# Fitting a minibinder to a DUF4296 protein

How do you cover a greasy surface that is fringed with charges? This site on the DUF4296 domain-containing protein from *Wenyingzhuangia* mixes leucines and aromatic rings, which favor burial, with glutamates and lysines, which need water or polar partners.

Target sequence: MKPYFFSLFFLFIVACDSNTIPKKPDNLIPQDKMATILADSYLARTAKNSVNKNGDRSINYHSLIYTKYNVDSLSFHNSLKYYTSDIKQHEEVLKQVENQLQQKLSLVEKELAKEVEKKQKEAKELNKKKDSIQ

Starting minibinder, 67 residues with two helices: PWDEEEFEEIWGMWFNAIKKILERLMKKKVKKRMKKKKEEKEMDEEEKKKKMKKLFQRLAQLVIAEL

Predicted complex (target, then binder):
Amino acid sequence: MKPYFFSLFFLFIVACDSNTIPKKPDNLIPQDKMATILADSYLARTAKNSVNKNGDRSINYHSLIYTKYNVDSLSFHNSLKYYTSDIKQHEEVLKQVENQLQQKLSLVEKELAKEVEKKQKEAKELNKKKDSIQ
Amino acid sequence: PWDEEEFEEIWGMWFNAIKKILERLMKKKVKKRMKKKKEEKEMDEEEKKKKMKKLFQRLAQLVIAEL
Repeated sequence: MKPYFFSLFFLFIVACDSNTIPKKPDNLIPQDKMATILADSYLARTAKNSVNKNGDRSINYHSLIYTKYNVDSLSFHNSLKYYTSDIKQHEEVLKQVENQLQQKLSLVEKELAKEVEKKQKEAKELNKKKDSIQ
Repeated sequence: PWDEEEFEEIWGMWFNAIKKILERLMKKKVKKRMKKKKEEKEMDEEEKKKKMKKLFQRLAQLVIAEL
């Protein structure tokens, strides 16, 4: 906002609330738990055709995630708004989300490597069987 | 007490940020794996996208299976 424009007048009005520090909610979800919920929520939302451990396809993933982590929608909404309003904590939570995703990605990579090795071993055994049959 | 429109906007901002993080992480993994296997031939963008999509699908399955 270094150059002043009359068209930026509305942005200036929004910025007039600069002395307001967001109040920490009483039921604030800690950053590490919040990051875990956010990572799981993102991944679950994008898997709308996936089947959960109970075989269900039409599920409200928000409800299941809240139950899994023993939180409610009010505490989640309050915490999300709080972390959005504090730029330093917003970045801290996102960094922890990155760490969560990195850990899950490493696990998936390891499992995929095991699947590839198993399929290669099975293919070699099938080729041995074919070669012995003439 | 909650403004659903405000919540969806805030939620969307977090999801967009997380999407960018995951895409960067998966891209790095695909690059590192190709380098390790000495497949130094330039992989086309379509093959990179297929590998990233498979990683993403497995990540989603990992989370959904526990819900």

All structures and binding outcomes here are computed predictions, not experimental measurements. The starting design is the first running best, and mutations carry forward only where stated.

## E6D

Problem: What does shortening an acid in helix 1 with E6D do?

Solution: Predicted binding holds steady. Asp6 loses the salt bridge to target Lys81, suggesting that this pairing contributes little.

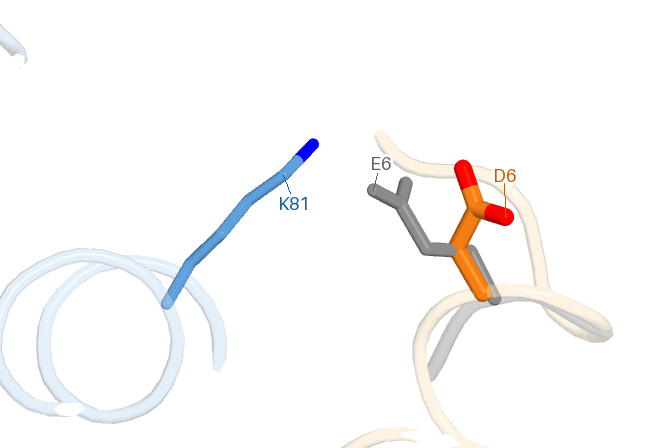
E6D beside target Lys81, with the old side chain gray, the new orange and the target blue. Here and below, any dashes link polar atoms that lie close in one sampled model; only those that persist from model to model count as bonds in the text.

## W2F, E6D, K19R

Problem: How do the conservative mutations W2F, E6D and K19R fare together?

Solution: Predicted binding is about the same. In the opening loop, Phe2 keeps target His77 but trades Leu74 and Asn78 for Ser73. Asp6 reaches target Lys81 this time, and Arg19 retains target Tyr42.

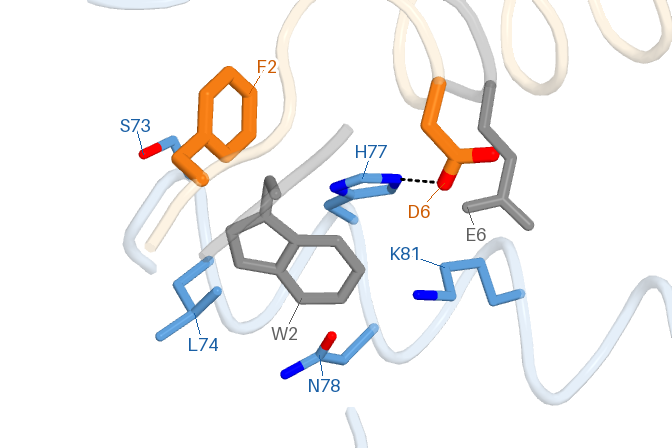
W2F and E6D with target Ser73, Leu74, His77, Asn78 and Lys81.

## F15A, L59S, E66Y

Problem: What follows from F15A in helix 1 plus L59S and E66Y in helix 2?

Solution: Little changes in predicted binding. Ala15 keeps only target Tyr42, Ser59 merely grazes a hydrophobic patch the leucine covers, and position 66 stays peripheral. The remaining interface apparently suffices.

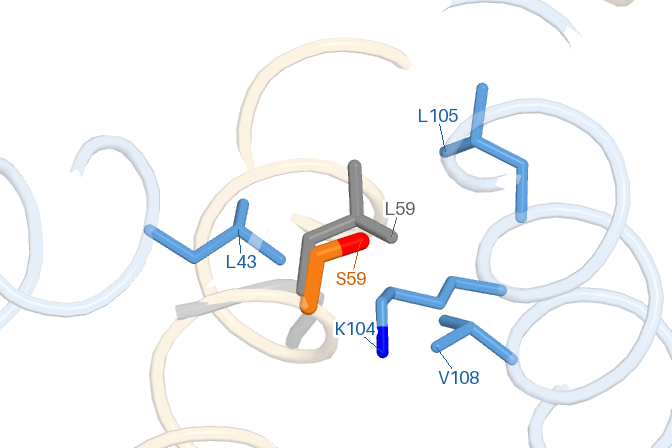
L59S with target Leu43, Lys104, Leu105 and Val108.

## I64A

Problem: What happens when I64A trims the end of helix 2?

Solution: Modelled binding stays level. Packing against target Ala44, Ala47, Ser50 and Asn52 disappears, though binder Val63 picks up Ala44, perhaps compensating.

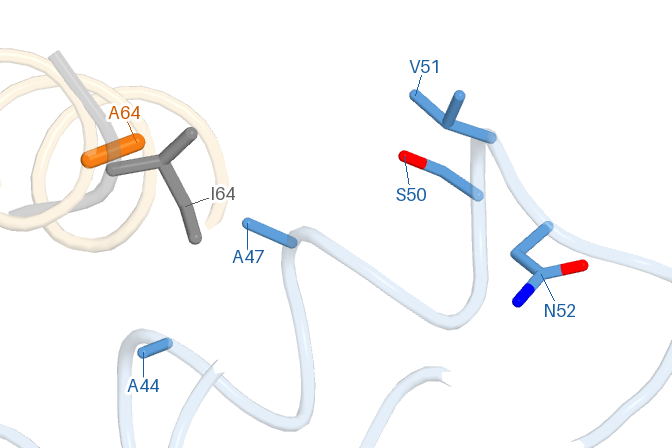
I64A with target Ala44, Ala47, Ser50 and Asn52.

## A60L

Problem: And if A60L adds bulk to that helix?

Solution: No clear change in binding is predicted. Leu60 reaches beyond target Ala47 to Leu43 and Thr46, but binder Phe56 and Val63 lose contacts, possibly cancelling the gain.

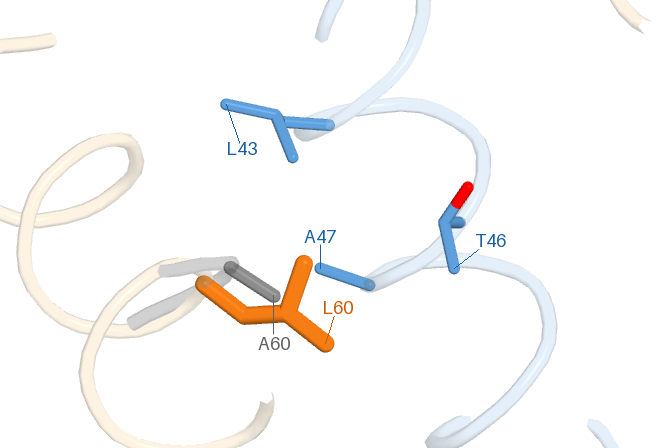
A60L with target Leu43, Thr46 and Ala47.

## I64M

Problem: How does I64M, exchanging a branched chain for a flexible one, compare?

Solution: Predicted binding matches the running best. Met64 keeps target Ala44 and Ala47 while releasing Ser50 and Asn52. Given the alanine result, this position seems permissive.

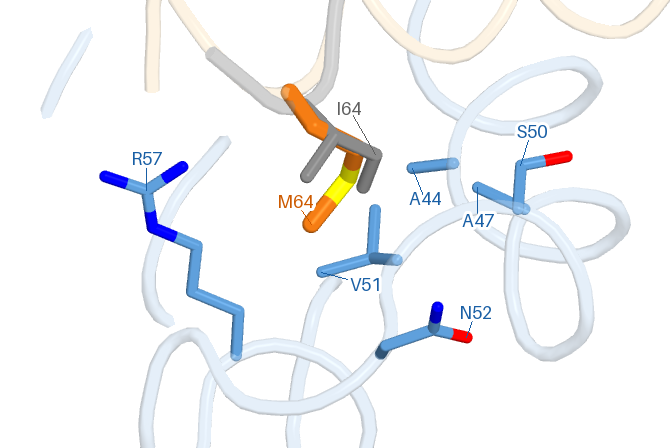
I64M with target Ala44, Ala47, Ser50 and Asn52.

## E6L, L25R, L67A

Problem: What comes of redistributing charge and grease through E6L, L25R and L67A?

Solution: This candidate is predicted to impair binding. Leu6 cannot form a salt bridge with target Lys81. Arg25 pairs with target Glu98 but leaves Leu101, and terminal Ala67 loses target Tyr61 and Ile65. Reduced hydrophobic burial may be responsible.

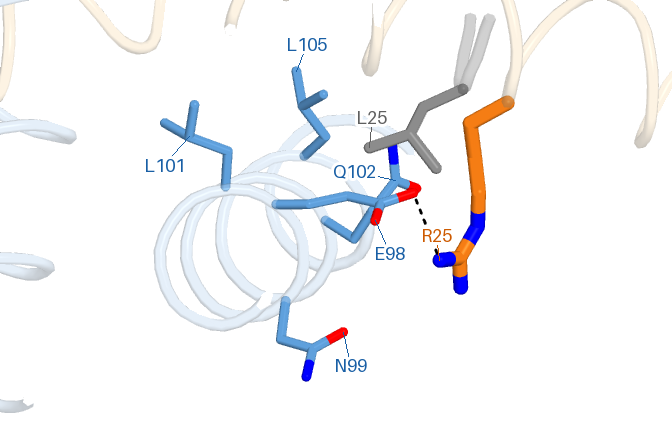
L25R with target Glu98, Leu101 and Gln102.

## K19H, K29A, L55M

Problem: What about K19H and K29A in helix 1, with L55M in helix 2?

Solution: Together they are predicted to improve binding, and all enter the running best. His19 adds a hydrogen bond to the packing on target Tyr42. Ala29 gives up packing on target Leu105 and a salt bridge to Glu109, while Met55 keeps target Leu105. The hydrogen bond may help, but its effect is not isolated.

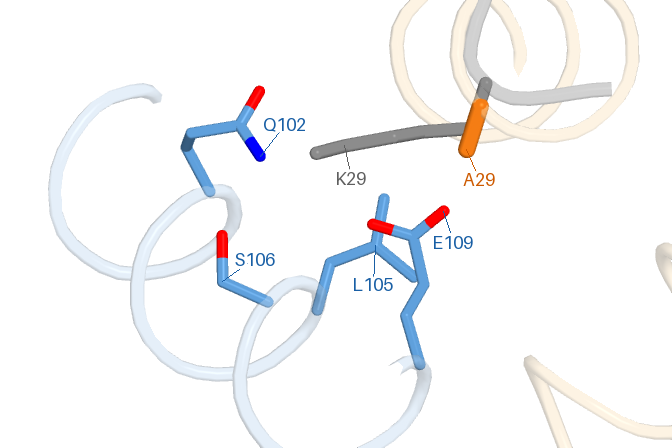
K29A with target Leu105 and Glu109.

## F15Y, F56T, V63R

Problem: How does the site receive the more polar F15Y, F56T and V63R?

Solution: Binding is expected to stay similar. Tyr15 hydrogen-bonds to target Thr46, and Arg63 to the backbone of target Asp40. Thr56 surrenders the ring's packing on target Tyr42 and Thr46, which may offset those bonds.

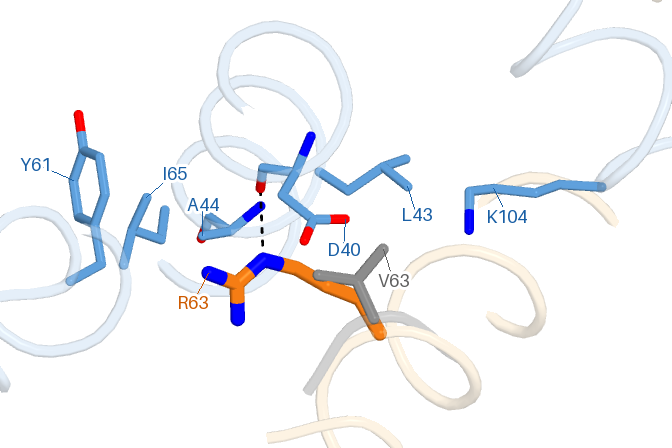
V63R with target Asp40, Leu43, Ala44 and Lys104.

## F15Y, K54E, L59T

Problem: What if F15Y comes with K54E and L59T instead?

Solution: The binding prediction hardly moves. Tyr15 again bonds to target Thr46. Glu54 leaves target Leu112 and sits near the similarly charged Glu115, while Thr59 loses target Leu105 and Val108. These effects may balance, or each may be small.

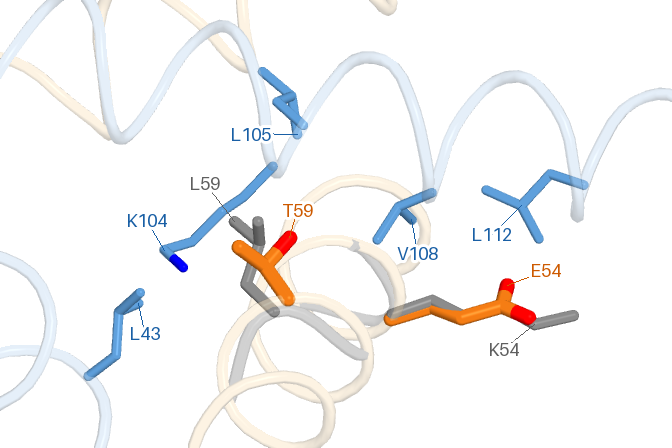
L59T and K54E with target Leu43, Leu105, Val108 and Leu112.

## K37F

Problem: What does K37F, swapping a charge for a ring in helix 1, do?

Solution: It is predicted to improve binding and joins the running best. Neither side chain touches the target consistently here. Binder Leu62 gains target Leu107, and binder Glu66 moves away from target Asp40, but the contacts offer no clear explanation.

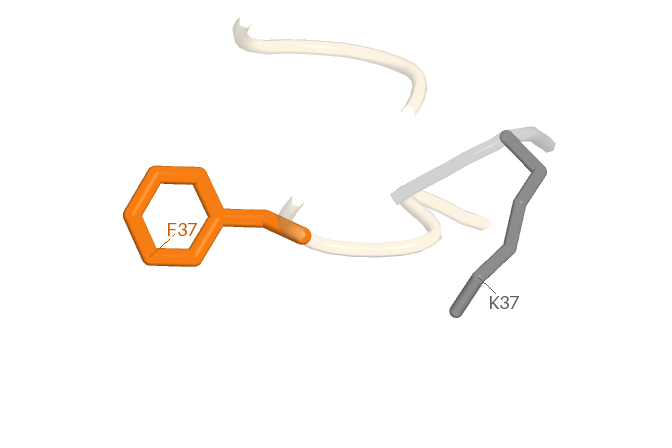
K37F, with the old binder laid onto the new pose and no target residue near enough to draw.

## L22F, F56M, I64T

Problem: How does reshaping both helices with L22F, F56M and I64T turn out?

Solution: The combination is predicted to impair binding. Phe22 adds target Leu43 and Leu105, Met56 trades target Tyr42 for Leu43, and Thr64 loses target Ala47 and Tyr61. Binder Ile10 and Trp11 also shed contacts, so the larger ring may shift helix 1.

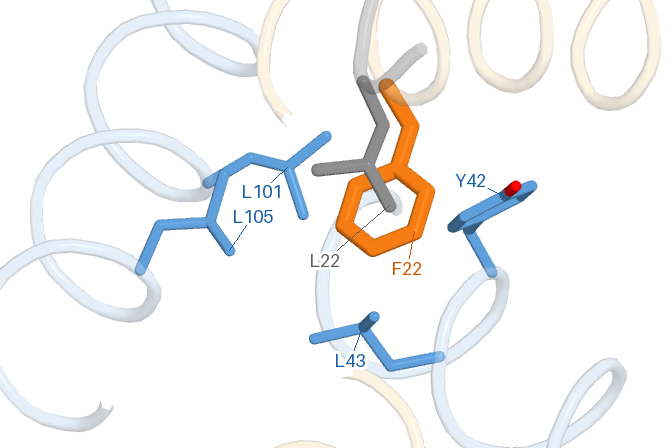
L22F with target Tyr42, Leu43, Leu101 and Leu105.

## W14S

Problem: What happens when W14S removes a large ring from helix 1?

Solution: Predicted binding is essentially unchanged. Trp14 lies against target Leu38, Leu80, Tyr83, His90, Val93 and Leu94 and hydrogen-bonds to Thr84. Ser14 offers just a hydrogen bond to target His90. Small packing gains elsewhere do not readily explain this tolerance.

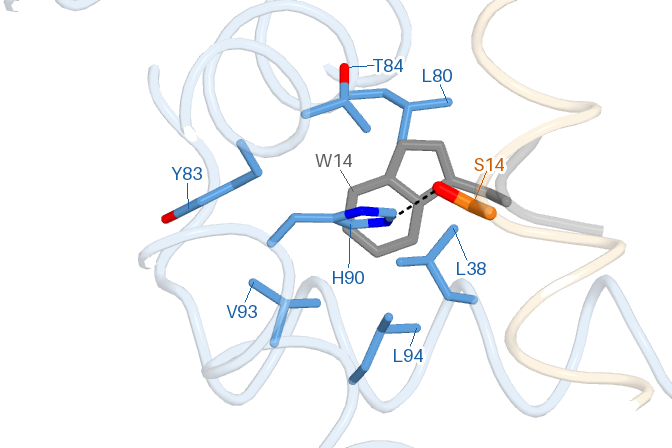
W14S with target Leu38, Leu80, Tyr83, Thr84 and His90.

## F7Y, L22F, L59Q

Problem: Where do F7Y, L22F and L59Q lead?

Solution: They are predicted to impair binding. Tyr7 preserves the old contacts, Phe22 adds target Leu43, and Gln59 retains only target Val108. Other polar residues at binder position 59 are tolerated, so suspicion falls on the recurring Phe22, without proof.

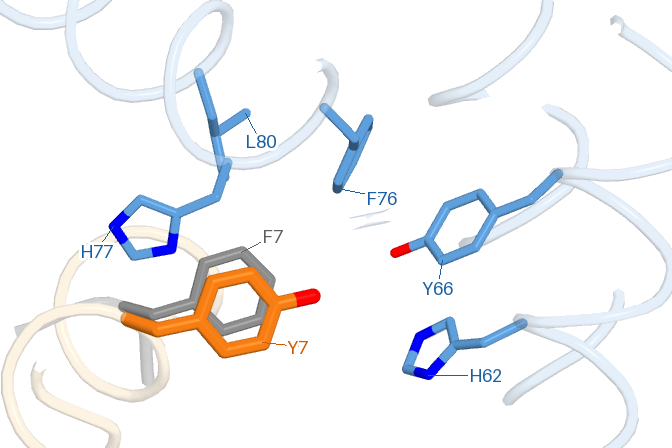
F7Y with target Phe76, His77 and Leu80.

## W2Y, D3T, I21W

Problem: What do W2Y and D3T in the opening loop do alongside I21W in helix 1?

Solution: The trio is predicted to improve binding and carries forward. Tyr2 hydrogen-bonds to the backbone of target His77, while position 3 still has no stable partner. Trp21 leaves target Leu94 to span Glu98, Leu101 and Gln102, and binder Arg33 gains a salt bridge to target Glu109. Any of these changes could contribute.

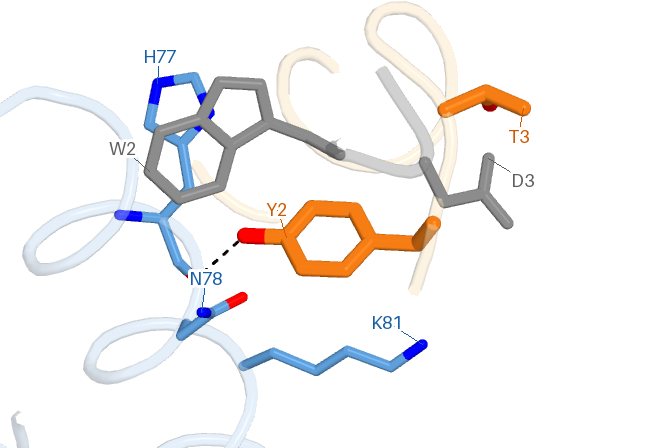
W2Y and D3T with target His77, Asn78 and Lys81, the old binder laid onto the new pose.

## I10V, F56L, L62K

Problem: How do the smaller I10V and F56L combine with the charged L62K?

Solution: Modelled binding remains comparable. Val10 loses target Lys81 but holds Leu80 and Thr84, and Leu56 keeps target Thr46. Lys62 exchanges target Lys104 for Val108 and a salt bridge to Glu111, apparently an even trade overall.

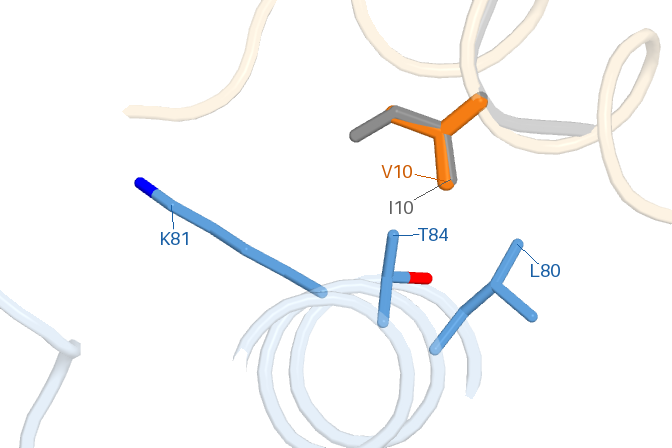
I10V with target Leu80, Lys81 and Thr84.

## L22Y, R33K, R58H

Problem: What results from L22Y with the arginine replacements R33K and R58H?

Solution: This set is predicted to impair binding severely. Tyr22 only brushes target Tyr42, where leucine packs. Lys33 loses target Glu109, Leu112 and Ala113, and His58 loses the salt bridge to target Glu115. Poorer packing and lost charge pairing plausibly compound each other.

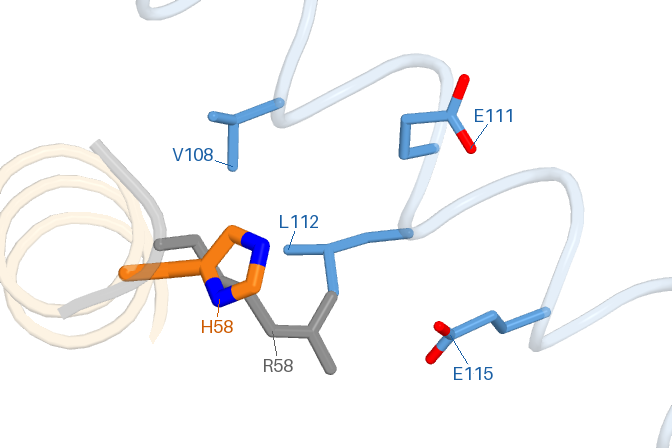
R58H with target Val108, Glu111, Leu112 and Glu115.

## What this target wants

The overall best carries W2Y, D3T, K19H, I21W, K29A, K37F and L55M, and is predicted to bind far better than the start.

Final sequence: PYTEEEFEEIWGMWFNAIHKWLERLMKKAVKKRMKKFKEEKEMDEEEKKKKMKKMFQRLAQLVIAEL

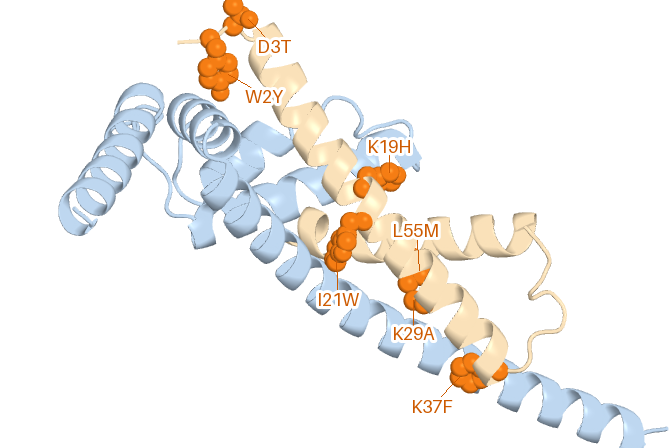
The final complex, with the target pale blue, the binder pale orange and mutated side chains as orange spheres.

The predictions favor a hydrophobic face on helix 1: Phe7, Ile10 and Trp11 around target Leu80, Phe15 and Ile18 against target Tyr42, and Leu25 and Met26 on target Leu105. At the binder's far end, Leu67 covers target Tyr61 and Ile65. Within their combinations, hydrogen-bonding rings at binder positions 2 and 19 and tryptophan at 21 are favored too. Phe37 is the only gain shown in isolation, and in the final complex it rests against target Ala113, Val116, Glu117 and Gln120.

The predictions also favor keeping binder Arg33 and Arg58 opposite target Glu109 and Glu115, and leucine at binder position 22. Avoid aromatic rings there: every candidate with one fares worse, although each carries other mutations. Binder positions 6, 14, 60 and 64 tolerate the single mutations tried, so a residue with extensive contacts is not necessarily indispensable.